The target is an RNA-binding protein KhpB N-terminal domain-containing protein from a Candidatus Bathyarchaeota archaeon.

Target sequence: MPEIIIDVSELKSKANGETIRELEDFLREKLGIEISFAGDEARIDSENIKKSYLKVILKKFLHKVDLKENFRVLSKGNNIFMFKERKVWVPPEE

Starting nanobody, numbered sequentially along the chain: QVQLQESGGGLVQAGGSLRLSCAASGRTFNLYKMGWFRQAPGKEREFVAAVYWSDGDTYNADSVKGRFTISRDNAKNTVSLQMNSLKPEDTAVYYCAAEQLLPGGRRTYLYWGQGTQVTVSS

The two are predicted to dock like this:
Amino acid sequence: MPEIIIDVSELKSKANGETIRELEDFLREKLGIEISFAGDEARIDSENIKKSYLKVILKKFLHKVDLKENFRVLSKGNNIFMFKERKVWVPPEE
Amino acid sequence: QVQLQESGGGLVQAGGSLRLSCAASGRTFNLYKMGWFRQAPGKEREFVAAVYWSDGDTYNADSVKGRFTISRDNAKNTVSLQMNSLKPEDTAVYYCAAEQLLPGGRRTYLYWGQGTQVTVSS
């Protein structure tokens, strides 16, 4: 069974640990899955989860925590996703 | 909740240098980014430089790369902007900005300082 890997290295280093805990809670709530962290990687048993759907869910998480303008979700080969920092700071309109 | 105070602005000749500082006070937990924007008369406010508070990583706008350096002092909740090789085009009001990550519902709030004038004469 292939594992899906979510690389949270940039999200963890640039945001905070509470954001990573919220990601864990969000994935549990939305997908009903157990996840485990090993260092900067979250690992998910992928047998019943489509990769395209997971990418959508990860983007929804960024929206929920107001980080969608700071990070994007990259697909990095088979079964690997990454939160990648955008290095852009556009002020919101007043 | 968070107050930002800039200092260090002024008048300088082209080719000169200035160092701006911005101190954050108030409820300064979970800061995410701090940095600088600037606004010249008749133009929109534009990004200059930022530092991520957690890991100290930085990035600059292309127009100031190689000339401006942002740095932080976590112990004092302060960021500085070292501006070298100043040009008349750098004349603007420079605004400190900070983003804070709030717990529970996960929102970012963006705070602004009052601005400090930098004038670069020919």

All structures and effects here are computed, not measured, with each outcome drawn from a comparison of predicted interfaces.

What happens when the starting nanobody, the first reference, takes the edits G35S and T108A?

Result: The mutant ranks far lower, and its placement on the target is uncertain. In the reference, CDR1 residue G35 grazes target W89, while T108 in CDR3 lies against target D66 and hydrogen-bonds to it through the backbone. Serine may crowd the tryptophan, or alanine may support the loop less well, but the effects cannot be separated.

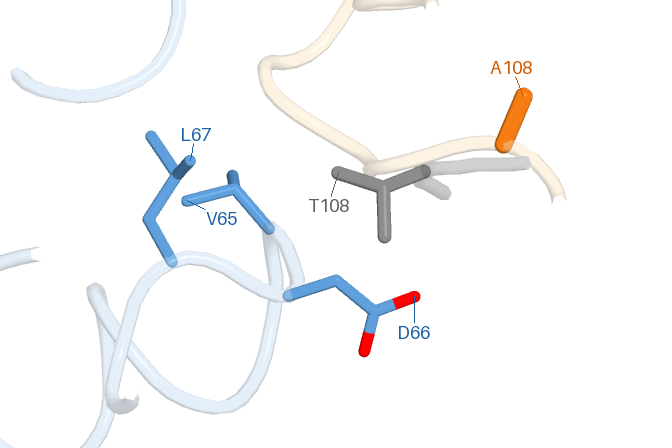
T108A overlaid on the reference pose near target V65, D66 and L67, with the old side chain gray, the new one orange and target residues blue. Each close-up shows one of several predicted models, with close polar atoms joined by dashes; only those that persist from model to model count as bonds in the text.

How does the nanobody respond to T58S in CDR2 and R106M in CDR3?

Result: A large predicted loss follows, with no reliable binding pose. T58 has no steady contact with the target, whereas R106 forms salt bridges with target E18 and E22 and rests against V65. Methionine keeps a long side chain but drops the charge, which may account for the loss.

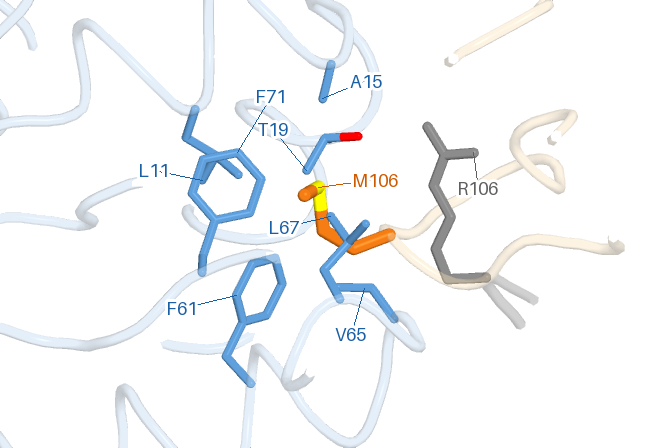
R106M overlaid on the reference pose, with target A15, T19, V65 and L67.

What comes of pairing Y32L with R106I?

Result: This mutant underperforms badly in silico and cannot be placed with confidence. The reference's Y32 ring, in CDR1, nestles among target K14, A15, L67, N70 and F71. Leucine may fill that pocket poorly, and isoleucine cannot make the salt bridges of R106. Either change could be responsible.

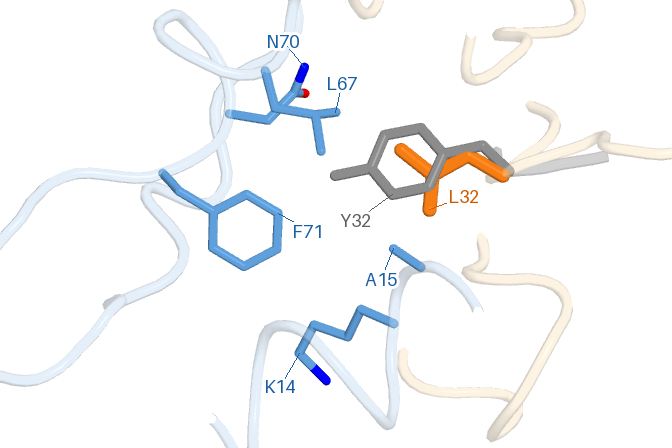
Y32L overlaid on the reference pose among target K14, A15, L67, N70 and F71.

How do K33M, L101V and R106N fare together?

Result: They are predicted to diminish binding sharply, leaving the pose unresolved. Nanobody K33 hydrogen-bonds to target N70 and the V88 backbone while lying along W89, and methionine lacks the amino group for those bonds. Valine shortens L101, which touches target A15, and asparagine removes the charge at 106. The loss belongs to the whole set.

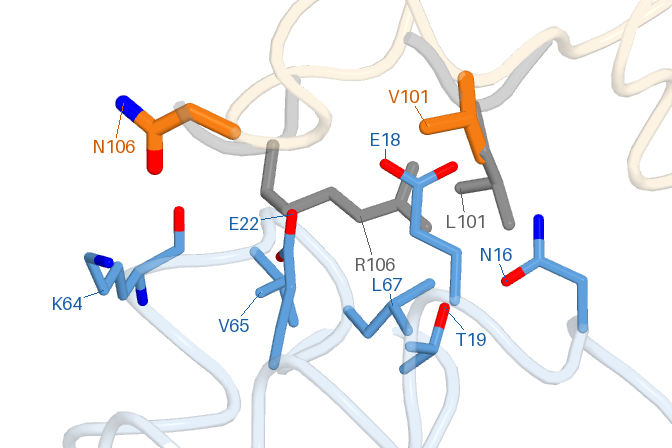
R106N and L101V overlaid on the reference pose near target N16, E18, E22 and V65.

What is the effect of L101F and T108P, both in CDR3?

Result: The mutant comes out ahead in the prediction and becomes the reference. Where L101 touches target A15, F101 also reaches N16 and L67, so the broader ring plausibly covers more of this surface. P108 gives up threonine's hold on target D66 and only brushes N70. Meanwhile, nanobody Y32 gains a hydrogen bond to target E85 but leaves A15 and F71. The added reach of F101 is an appealing explanation, though it is not tested alone.

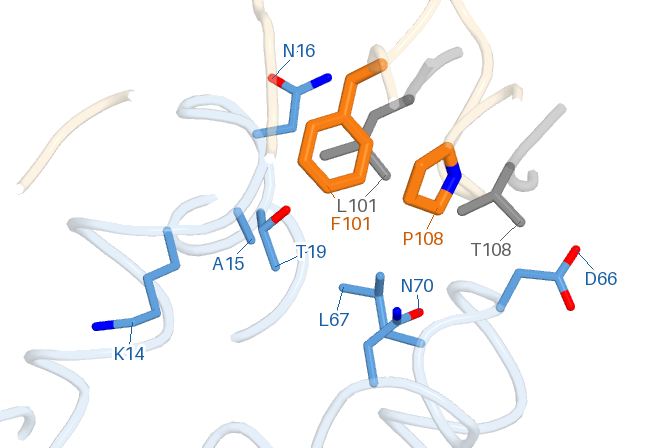
L101F and T108P beside target A15, N16, D66, L67 and N70.

Where do K33Y, G105T and R107P leave the design?

Result: It falls far behind in the prediction, without a dependable pose. In this reference, K33 lies along target W89, G105 skims N16 and R107 leans on D66. Tyrosine may be too bulky beside the tryptophan, while replacing glycine and adding proline could restrict the shapes open to CDR3.

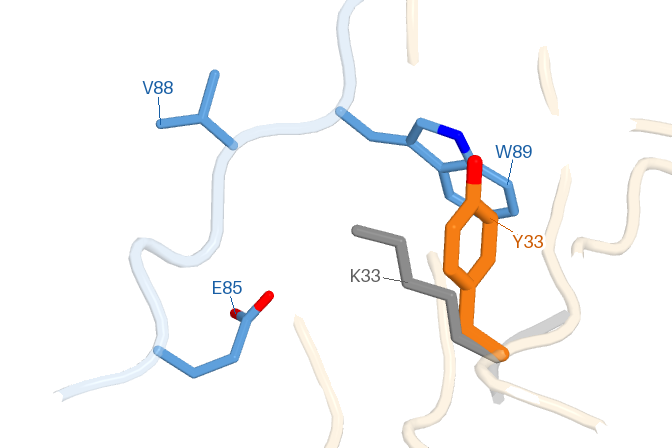
K33Y overlaid on the reference pose near target E85, V88 and W89.

What about Y59D in CDR2 with R107I?

Result: The pair ranks much lower, and the model settles on no trustworthy arrangement. The nanobody's Y59 rests against target K87, and its R107 against D66. Aspartate might seem a natural partner for lysine, but it surrenders the broad ring that can lie along lysine's hydrocarbon stem. Branched isoleucine may also disturb CDR3.

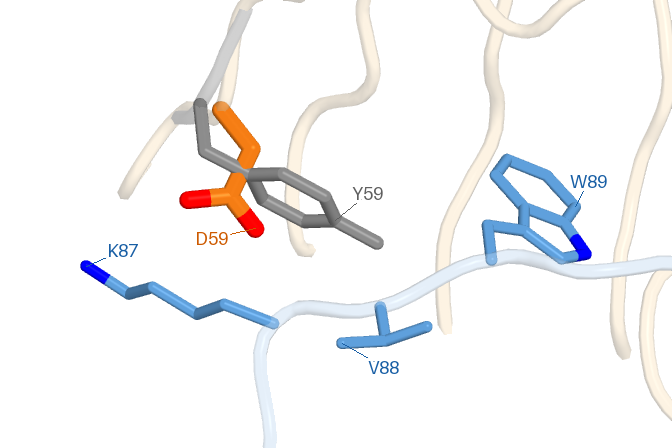
Y59D overlaid on the reference pose beside target K87, V88 and W89.

What do S54L in CDR2 and G104A in CDR3 do?

Result: They are predicted to boost binding, and both pass into the new reference. Nanobody S54 hydrogen-bonds to the backbone of target S13, whereas L54 sits against that residue, trading a polar bond for nonpolar contact. Position 104 makes no steady target contact as glycine or alanine. Leucine may cover this helix better, or alanine may steady the loop; the contacts do not decide between them.

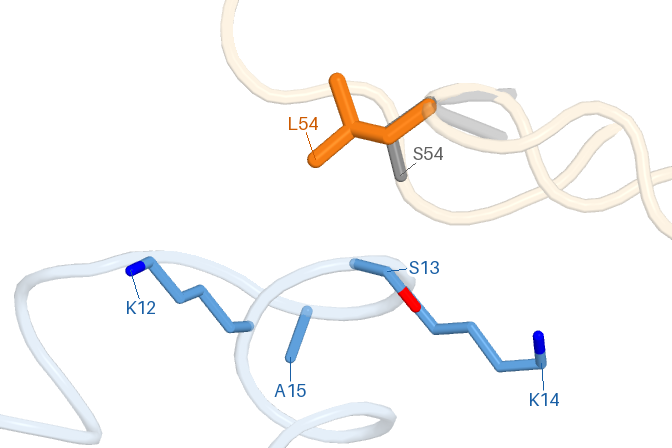
S54L next to target K12, S13, K14 and A15.

How does the combination of K33S and R106G compare?

Result: The predicted loss is large, and the pose is undetermined. In the current reference, K33 forms a salt bridge with target E85 and flanks W89, while R106 pairs with E22 and touches V65. The edits remove both the positive charges and the long stems, probably weakening separate parts of the interface at once.

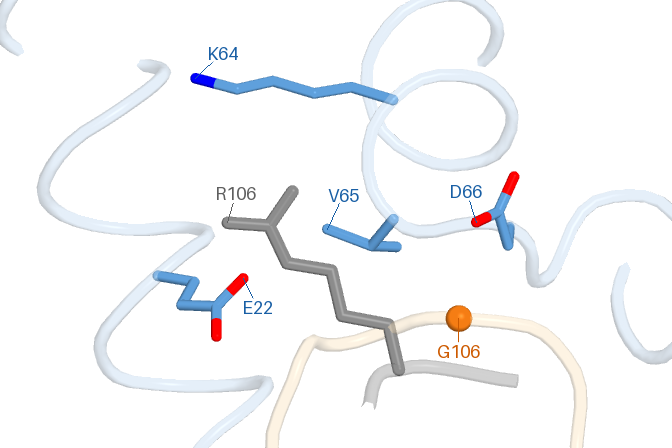
R106G overlaid on the reference pose near target E22, K64, V65 and D66.

What follows from the neighbouring edits M34Y and G35D?

Result: The mutant severely underperforms in silico, with no convincing placement. Both original residues make only glancing contact with target W89. Position 34 usually points into a nanobody's core, where tyrosine may fit poorly, and aspartate at 35 would bring bulk and charge close to the target's tryptophan.

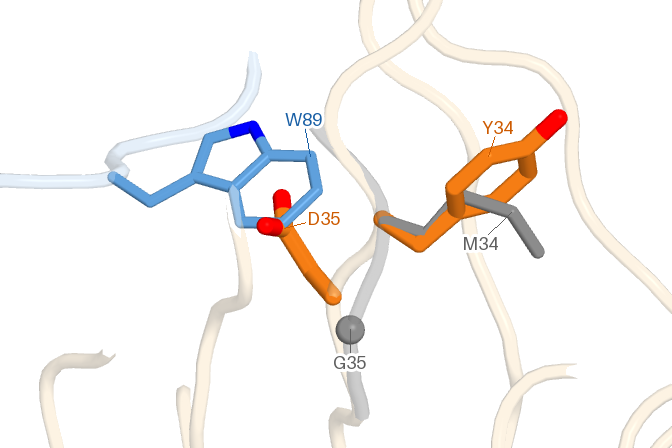
G35D and M34Y overlaid on the reference pose beside target W89.

What if the CDR2 tyrosines change, through Y52W and Y59H?

Result: Predicted binding drops steeply, and no clear pose emerges. Nanobody Y52 sits among target K14, E85 and K87 and hydrogen-bonds to E85, while Y59 also meets K87. Tryptophan is larger and lacks the hydroxyl, and histidine offers a smaller ring. Keeping both positions aromatic appears not to be enough.

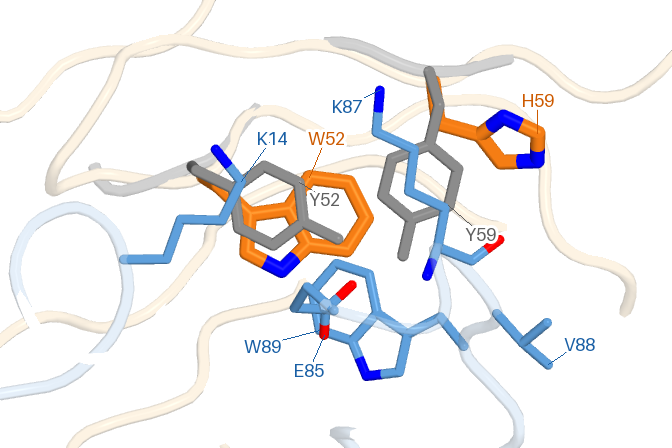
Y52W and Y59H overlaid on the reference pose near target K14, E85, K87, V88 and W89.

How does a mutant with Y32F, P108T and L110F perform?

Result: It outperforms the reference in silico and replaces it, carrying all three edits forward. F32 loses tyrosine's hydrogen bond to target E85, but keeps K14 and N70 and adds A15, L67 and F71, suggesting that this pocket suits a plain ring. The restored T108 just brushes target D66, where proline lay against L67. F110 meets the same target W89, P91 and P92 as leucine.

Elsewhere, nanobody K33 regains its hydrogen bonds to target N70 and the V88 backbone. Nanobody Y52 and D57 lose their contact and salt bridge, respectively, with target K87, and D57 now sits near the like-charged E85. No single edit can claim the gain.

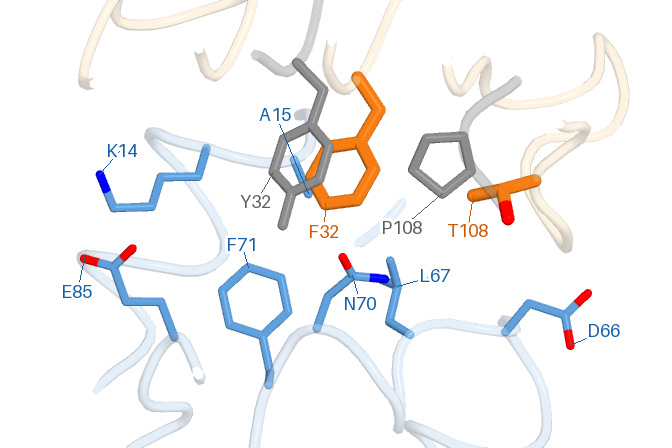
Y32F and P108T with target K14, A15, D66, L67, N70, F71 and E85.

What changes with R107L and F110V in CDR3?

Result: The mutant ranks about level with the reference, which is kept. L107 retains arginine's contact with target D66 and adds L67. The smaller V110 leaves target P91 and P92 and scarcely reaches W89. The two effects may offset each other, or neither position may be very demanding.

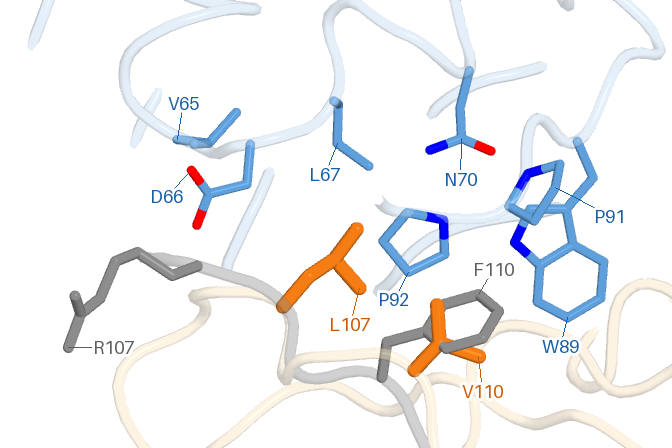
R107L and F110V near target D66, L67, W89, P91 and P92.

What is the outcome of D55N together with F101Y?

Result: The mutant comes out behind in the prediction. Neutral N55 still touches target S13, but loses aspartate's hydrogen bond to it and the salt bridge with K14. Y101 keeps target N16 and L67 and gains a hydrogen bond to the V65 backbone, yet leaves A15. Nanobody D57 settles against target K14 and away from E85. These gains apparently fail to make up for the lost charge pair or the shifted ring.

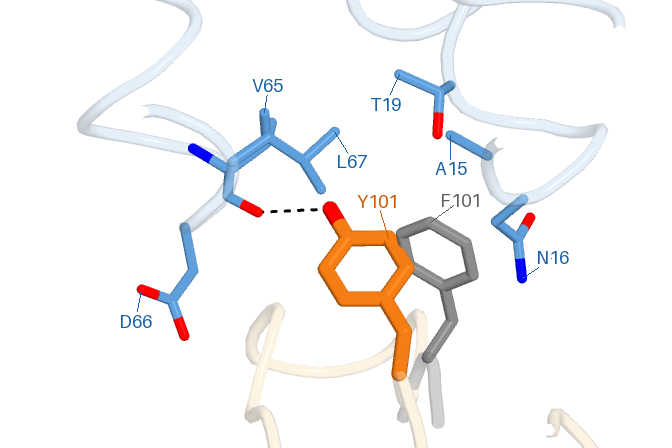
F101Y beside target A15, N16, V65 and L67.

How do Y59A and R106Y affect the interface?

Result: They bring a large predicted loss. Nanobody Y59 lies against target K87 and V88 and hydrogen-bonds to the V88 backbone, whereas A59 only grazes K87. Y106 keeps arginine's contact with target E22, adds V65 and no longer puts a positive charge near K64, which looks harmless. However, nanobody K33 loses its hydrogen bonds to target N70 and V88, and F101 leaves L67, although F47 picks up V88. The likeliest reading is that the grip around V88 loosens.

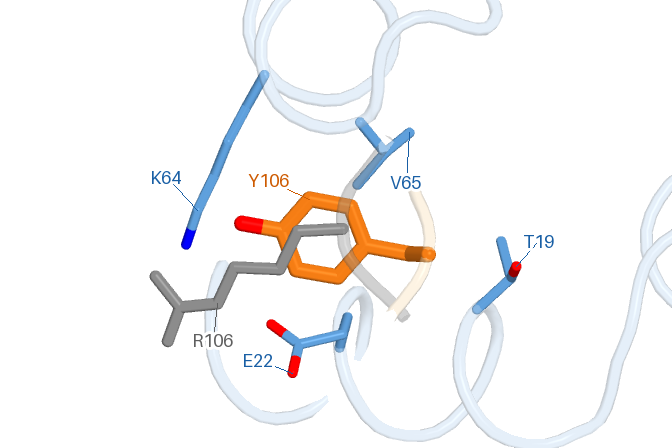
R106Y near target T19, E22, K64 and V65.

What happens with E99R and F110L?

Result: This mutant ranks lower. Nanobody E99 both touches and hydrogen-bonds to target W89; R99 keeps the contact but bonds to the D66 backbone instead. L110 holds target W89 and P92 while losing P91. Since earlier references also have leucine at 110, the charge reversal is a reasonable suspect, but both edits thin the contacts around this loop.

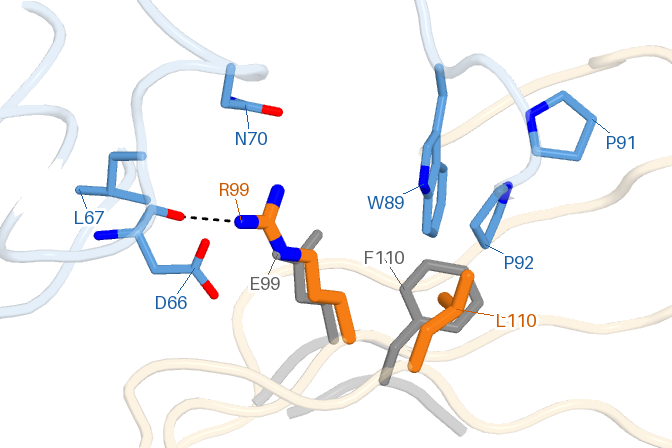
E99R and F110L with target D66, W89, P91 and P92.

How does the design respond to G35V and D57E?

Result: It underperforms by a wide margin in silico, and its pose is in doubt. Nanobody D57 forms a salt bridge with target K14 close to the negative E85, so the longer glutamate might misplace that charge. Valine adds bulk where G35 lightly meets target W89. Serine and aspartate at 35 also accompany large losses, hinting that there is little room here.

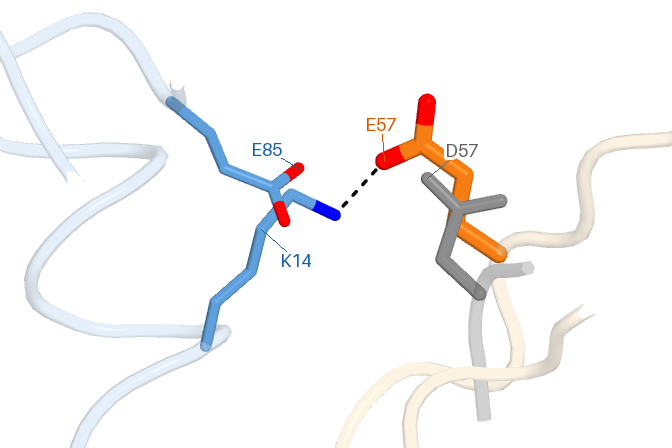
D57E overlaid on the reference pose beside target K14 and E85.

The best design overall is the reference completed by the Y32F, P108T and L110F mutant. It differs from the start by Y32F, S54L, L101F, G104A and L110F and ranks far higher, though its predicted interface is only moderately confident.

Final sequence: QVQLQESGGGLVQAGGSLRLSCAASGRTFNLFKMGWFRQAPGKEREFVAAVYWLDGDTYNADSVKGRFTISRDNAKNTVSLQMNSLKPEDTAVYYCAAEQFLPAGRRTYFYWGQGTQVTVSS

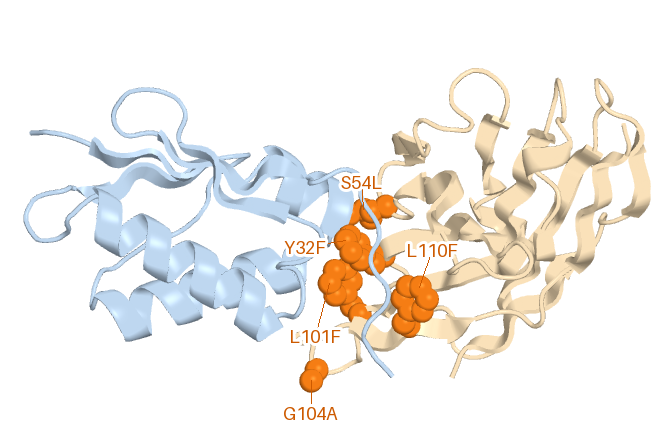
The whole final complex, with the target pale blue, the nanobody pale orange and side chains that differ from the start as orange spheres.

Because every mutant combines edits, the preferences at single positions remain inferences. The predictions favor enclosing target W89 with nanobody K33, F37, F47, A50, A97, E99 and F110, with W112 helping to cover target P91. They favor lysine at 33 and tyrosine at 59 for hydrogen bonds to the target's V88 backbone, and glutamate at 99 for its bond to W89.

Around target A15 and L67, they favor nonpolar rings at nanobody positions 32 and 101. Near target S13 and K14, they favor aspartates at 55 and 57, with leucine fitting at 54 and tyrosine at 52 bonding to target E85. Arginine is the safest choice at 106, facing target E22, although the final model shows no salt bridge there. Positions 107, 108 and 110 seem to allow some variation.

The changes to avoid are those that accompany predicted losses: adding a side chain at G35, replacing K33 or R106, shrinking Y59, and removing the negative charge at D55 or E99.